Minibinder design against a Thalassotalea NTF2 family protein

A tryptophan lay on one of the strands of the binding site, among hydrophobic and charged neighbours. The target was a nuclear transport factor 2 family protein from Thalassotalea, and the binder had 71 residues. All structures and binding effects here came from computation, not from measurement.

Target sequence: MRVLRSFFIAFTLLTLSLQANAEAEFPPSFQPVIDIFSGLSDGDKDKVKNSVTDDFILLEQGEVWDLEITLSIVKGPIPRTNGFNIISSDIRDDLALYNYWTQSKIGEGDNPSVITWLESVVVVKTDQGWKLQQFHSTKVPPEKVPADLKVIEAR

Starting binder: GKLEELMLEIAKELFEEGPMPAQFYFDAVLAEAYEYSEENPDFDIDEDPDFDALYDKLEEEYEEWKRRRRR

Predicted starting complex, target first:
């Protein structure tokens, strides 16, 4: 009986360890980045809106989008998945800064088309959780993408 | 090709609505292109997509549209 109880405890601890590692792929303050991308892929205006602050600003290609413009262009769904690789971060109590690669895989089947982005965000902690306040993205030409870049897909 | 032609037509209707070619705008163009493909079985959007190159093409067309508008 004593030996059997020891085996059960060891199995339980192992499964808890594996579960915890799988669930902690990205810091909690990065979740709004994951959510805005999945909201866009799904055409889910509510998910996009709930991922950002009211004063959200998107900066890309010499343009500035506010929240109203950003929501107005949400269409979908599209077969797009996204993976992320955090380059650097500065996570504070109520503010987080992230610089990261994103790879978007677009299309169904075994050979999706891939677009790579370099992105920078400001995330703020609100009463309703972490939300994106600023998003900046630059498309990366394929010849400048590191050959060993590895991303972790998330929804 | 047909895909480029379709996406440029969709993009021109959207040029006045927001920043181009932001990543999120490109998603909107893609969404309408995938809807077209679903409604038109002779058009297969997945047959040979190069969405990386198409993004760059849309960017070029947007910059040209801005230059023409400024005249």
């Amino acid at each position: 009986m004593r030996v059997l109880r020891s085996f059960f405890i060891a199995f339980t601890l192992l499964t808890l360890s594996l579960q915890a590692n799988a669930e902690a792929e990205f810091p909690p303050s990065f979740q709004p980045v994951i959510d805005i991308f999945s909201g866009l892929s799904d055409g889910d205006k509510d998910k996009v809106k709930n991922s950002v602050t009211d004063d959200f600003i998107l900066l890309e290609q010499g343009e500035v989008w506010d929240l109203e413009i950003t929501l107005s262009i949400v269409k979908g769904p599209i077969p797009r998945t996204n993976g992320f690789n955090i380059i650097s971060s500065d996570i504070r109590d109520d503010l987080a800064l992230y610089n990261y690669w994103t790879q978007s895989k677009i299309g169904e089947g075994d050979n999706p088309s891939v677009i790579t982005w370099l992105e920078s965000v400001v995330v703020v902690k609100t009463d309703q959780g972490w939300k994106l306040q600023q998003f900046h993205s630059t498309k990366v030409p394929p010849e400048k993408v590191p050959a060993d870049l590895k991303v972790i897909e998330a929804r | 090709g047909k895909l480029e032609e379709l996406m440029l037509e969709i993009a021109k209707e959207l040029f006045e609505e927001g920043p181009m070619p932001a990543q999120f705008y490109f998603d909107a163009v893609l969404a309408e292109a995938y809807e077209y493909s679903e409604e038109n079985p002779d058009f297969d959007i997945d047959e040979d997509p190069d969405f990386d190159a198409l993004y760059d093409k849309l960017e070029e067309e947007y910059e040209e549209w801005k230059r023409r508008r400024r005249r």

Each round applied mutations to the template, the best binder up to that point, and was compared with it. Mutated positions always belong to the binder.

1. A28Q in helix 2, with F51H and E59H in helix 3, had a strongly negative predicted effect. A28 had rested on the target's I73 and K75, F51 on its I106 and S113, and E59 had hydrogen-bonded to its Q61. Polar replacements may have weakened the packing, but no reliable complex emerged to show this.

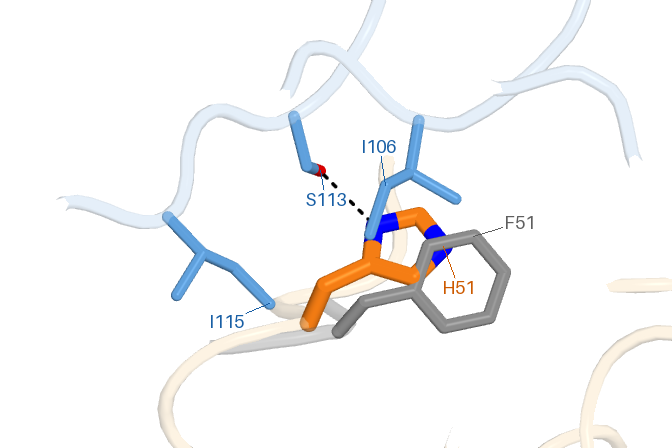
F51H beside target I106, S113 and I115, with the old side chain gray, the new one orange and target residues blue. Here and below, any dashes link polar atoms that lie close in one sampled model; the discussion ignores those that don't recur across predictions.

2. For Q23R in helix 2, the predicted effect was neutral, and the template stayed. Both side chains lay against the target's F37 and W117. Arginine traded glutamine's hydrogen bonds to target R80, E119 and S137 for a salt bridge with E119, apparently an even exchange.

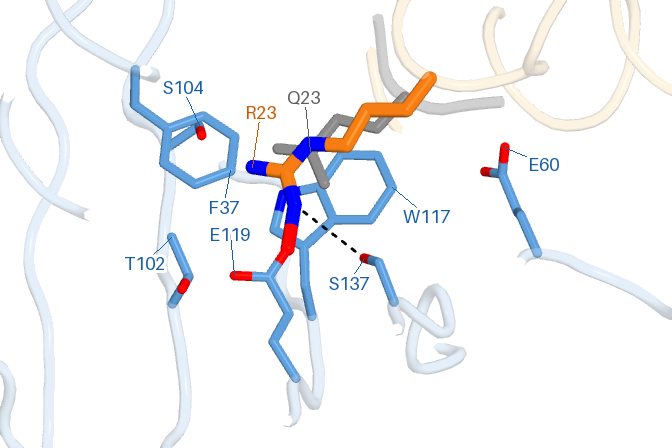
Q23R among target F37, E60, W117, E119 and S137.

3. E17D in helix 1 and M20G in the following loop gave a positive predicted effect and became the template. Neither old residue had a stable target contact, and G20 only grazed the target's W65. Glycine may have eased the turn, but the contacts did not explain the gain.

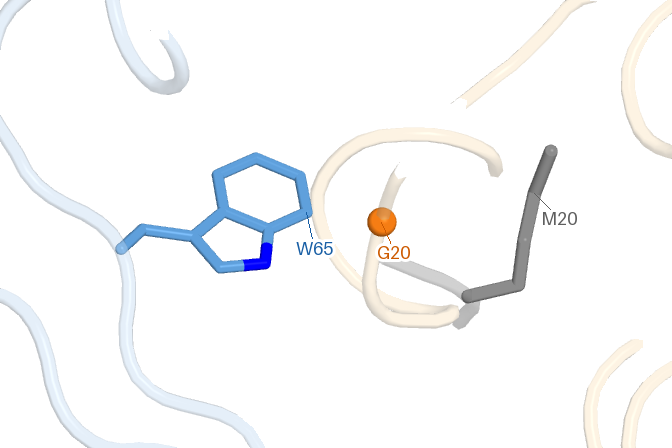
M20G near target W65, with the old binder overlaid on the new pose.

4. The predicted effect of Q23M and Y34W in helix 2, with the loop mutation D50H, was strongly negative. Position 23 still touched the target's W117, W34 added its G107 to P79 and I106, and position 50 remained peripheral. Binder D52 lost its backbone hydrogen bond to target K139, though no single cause could be identified.

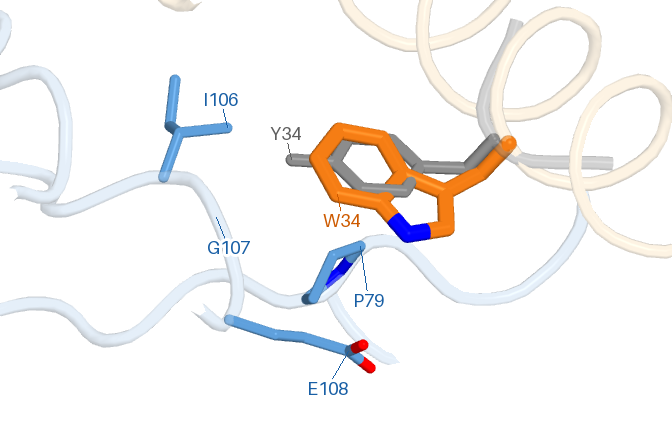
Y34W beside target P79, I106, G107 and E108.

5. F24Y in helix 2, D46Y in a loop and D52M in helix 3 were strongly negative in prediction, leaving no dependable pose. F24 had nestled among the target's L40, L58, T70 and I73, a largely nonpolar setting for a new hydroxyl. D46 had sat near target E108, and methionine could not replace D52's salt bridge to target K139.

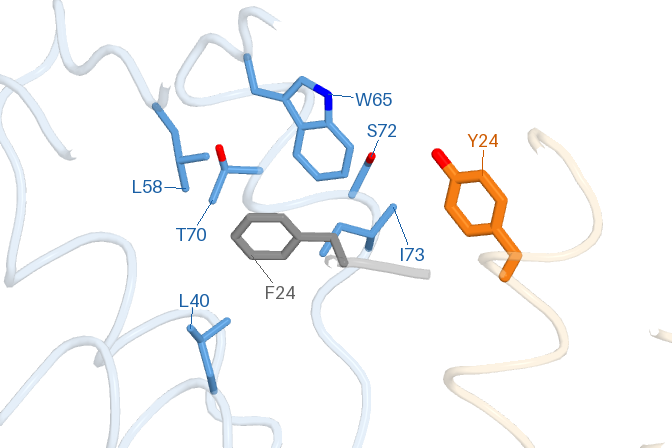
F24Y overlaid on the template's pose, near target L40, L58, T70 and I73.

6. D52S alone had a strongly negative predicted effect. The aspartate had held the target's K139 by a salt bridge and a backbone hydrogen bond, and had touched its P142. With the shorter, uncharged serine no convincing complex formed, suggesting that this charge pair anchored helix 3.

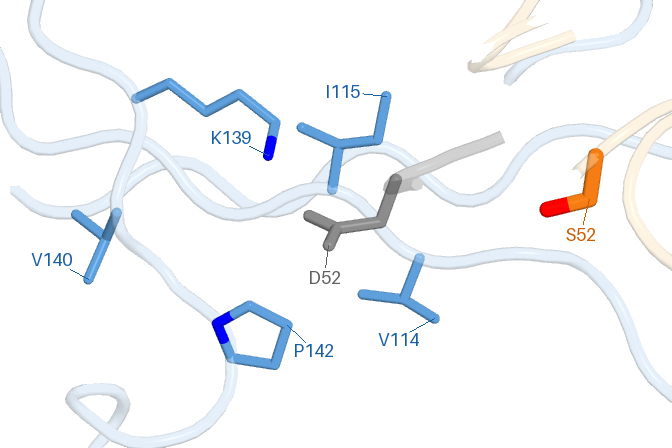
D52S overlaid on the template's pose, near target V114, K139 and P142.

7. Combining Q23L with D52N and D56N in helix 3 produced a negative predicted effect. L23 kept the contact with the target's W117. Both asparagines hydrogen-bonded to target K139, and N52 also reached the backbone of target V114, but these neutral bonds probably fell short of the salt bridges they replaced.

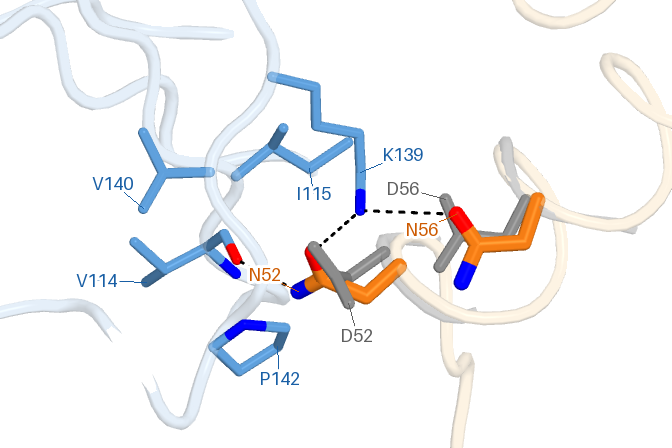
D52N and D56N around target V114, K139 and P142.

8. With A28V in helix 2 and K66L in helix 3, the predicted effect was negative. Valine added the target's I73 to alanine's contact with K75, while leucine gave up a salt bridge to target E63. Binder D52 also lost its backbone bond to target K139, and the polar losses may have outweighed the extra packing.

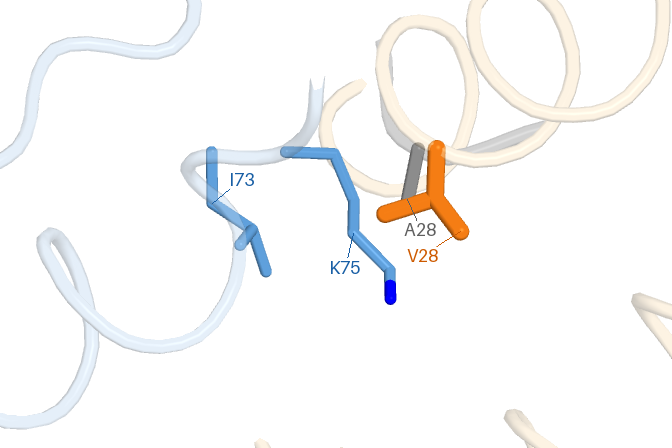
A28V beside target I73 and K75.

9. E32Y in helix 2 was strongly negative by prediction. The glutamate had lain along the target's K75 and paired with its charge. Tyrosine could not supply that salt bridge, which likely explained why the binder no longer settled into a reliable pose.

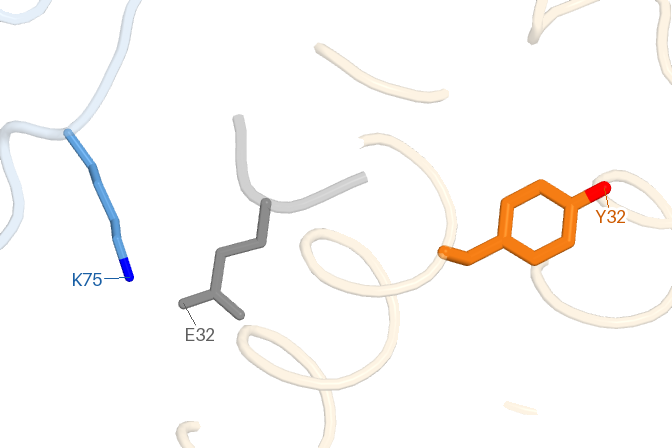
E32Y overlaid on the template's pose, beside target K75.

10. A22M, at the start of helix 2, had a positive predicted effect and was carried forward. Alanine had made no lasting contact in the template, whereas M22 formed a backbone hydrogen bond with the target's E60, and binder P21 reached target I73. The gain seemed to come from better seating of this segment.

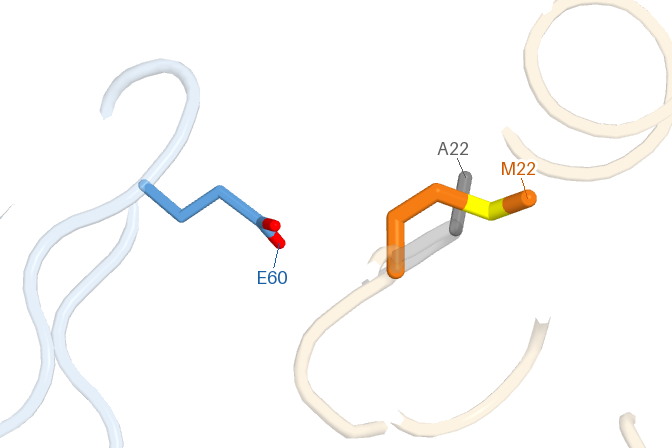
A22M beside target E60.

11. Q23R, Y25L and D27N, all in helix 2, had a positive predicted effect and formed the next template. R23 lay against the target's F37, W117 and F135 and paired with its E119, while L25 eased away from target I73. N27 exchanged a salt bridge to target R80 for hydrogen bonds to R80 and the backbone of target L40 and K75. Since Q23R alone had been neutral, the gain probably needed at least one of its companions.

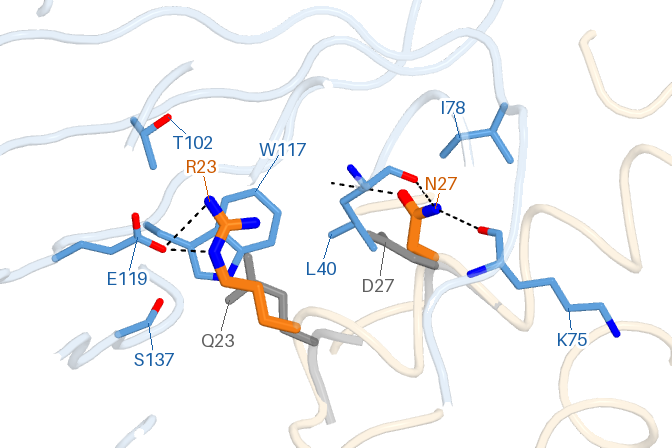
Q23R and D27N among target L40, K75, I78, W117 and E119.

12. For L25Q and Y34E in helix 2, the predicted effect was strongly negative, with no trustworthy pose. L25 had only brushed the target's I73, but Y34 had covered its I78 and P79. Placing a charge on that nonpolar loop surface was the likelier cause, though it was not tested alone.

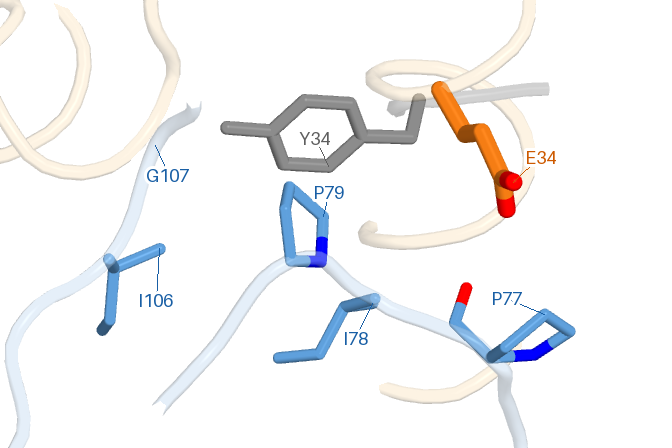
Y34E overlaid on the template's pose, near target P77, I78 and P79.

13. P21N and M22F, where the loop enters helix 2, came out negative in prediction. N21 kept the target's L58 and W65 but lost proline's contacts with T70 and I73. Positions 22 and 23 both lost their backbone bonds to target E60, suggesting that the helix start had shifted.

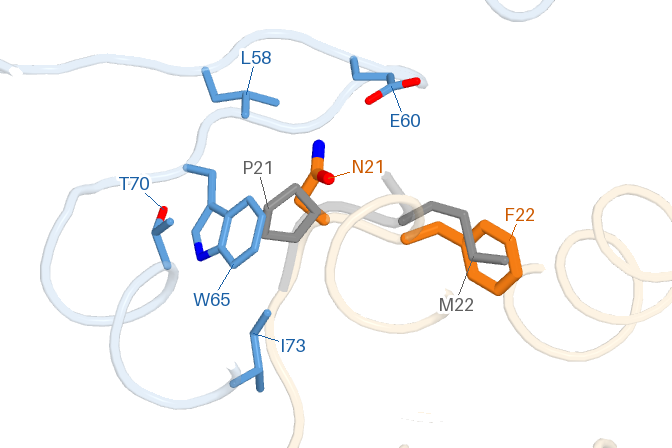
P21N and M22F near target L58, E60, W65, T70 and I73.

14. A31S in helix 2 was neutral in its predicted effect and was not kept. Serine still touched the target's K75 but no longer its G76. Either small side chain appeared to fit against this loop.

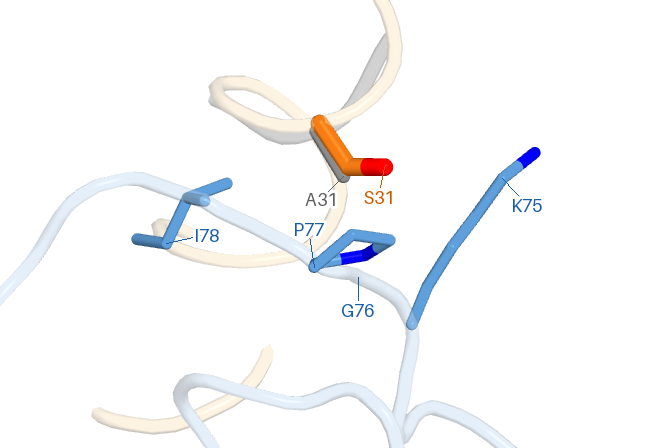
A31S beside target K75, G76, P77 and I78.

15. Together, F24Y and A28D in helix 2 had a strongly negative predicted effect. Y24 stayed in the hydrophobic pocket but lost the target's I36, and D28 touched target K75 without forming a salt bridge. Both plausibly brought polar groups into places that offered them no partner.

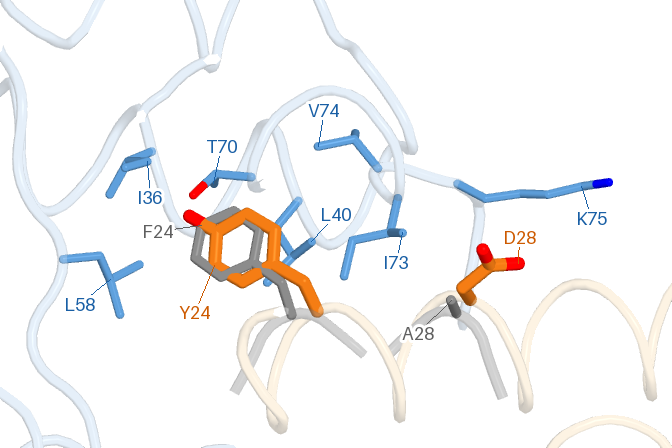
F24Y and A28D near target I36, L40, L58, I73 and K75.

16. The predicted effect of D48E in a loop, with F51Y and Y55I in helix 3, was neutral, so the template stood. E48 reached the backbone of the target's E108, and Y51 preserved phenylalanine's contacts with target I106 and S113. I55 kept target I115 and K139 but lost W117, so gains and losses may have cancelled.

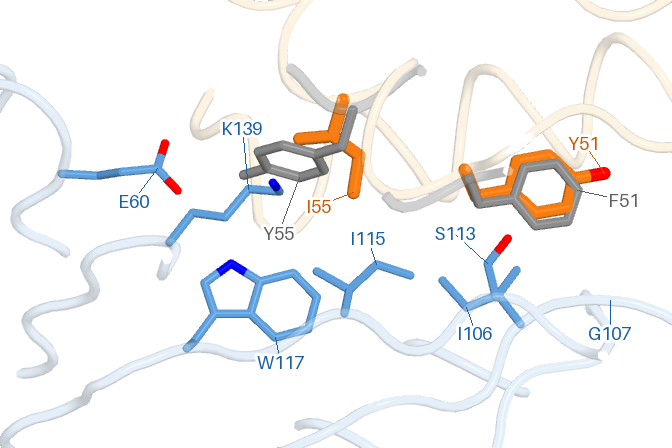
F51Y and Y55I near target I106, S113, I115, W117 and K139.

17. R23G in helix 2, with F51E and E59H in helix 3, gave a strongly negative predicted effect. Glycine kept the backbone bond to the target's E60 but lost arginine's aromatic packing and salt bridge, probably leaving a cavity. E51 put a charge beside target I106, and H59 touched target Q61 without the former hydrogen bond.

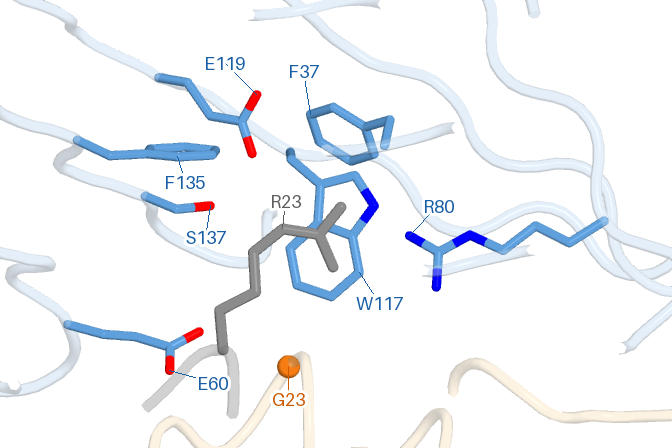
R23G among target F37, E60, W117, E119 and F135.

The best design came from round 11 and carried E17D, M20G, A22M, Q23R, Y25L and D27N. Its modelled interface was confident, and its predicted binding was far better than that of the starting binder.

Final binder: GKLEELMLEIAKELFEDGPGPMRFLFNAVLAEAYEYSEENPDFDIDEDPDFDALYDKLEEEYEEWKRRRRR

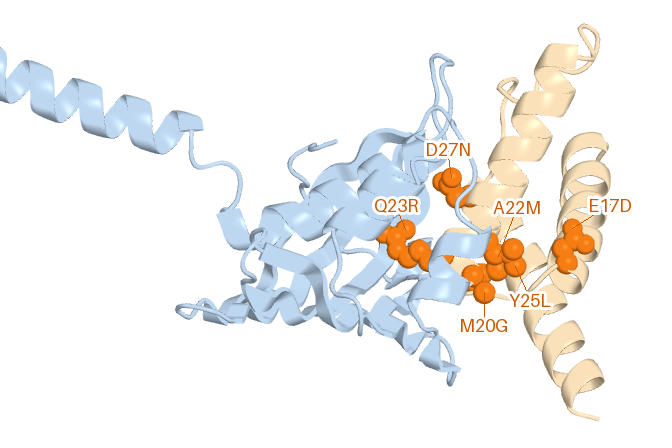
The final complex, with the target pale blue, the binder pale orange and the mutated side chains as orange spheres.

The predictions favored acidic binder residues facing the target's lysines, with E32 at K75 and D52, accompanied by D56, at K139. Single mutations supported E32 and D52 most directly. At the start of helix 2, the models favored P21 against the target's L58 and W65, and M22 with its backbone bonded to target E60.

Other preferences rested largely on combined mutations and were less certain. Binder position 23 suited a long polar side chain reaching past target W117 to E119, with arginine best alongside L25 and N27. F24 filled the pocket lined by target I36, L40, L58 and I73, while aromatic rings at 34 and 51 covered target P79 and I106, respectively. Small residues suited 28 and 31. The predictions argued against removing the charge at 32 or 52 and, more tentatively, against a hydroxyl at 24, glycine at 23, or acids at 28, 34 and 51.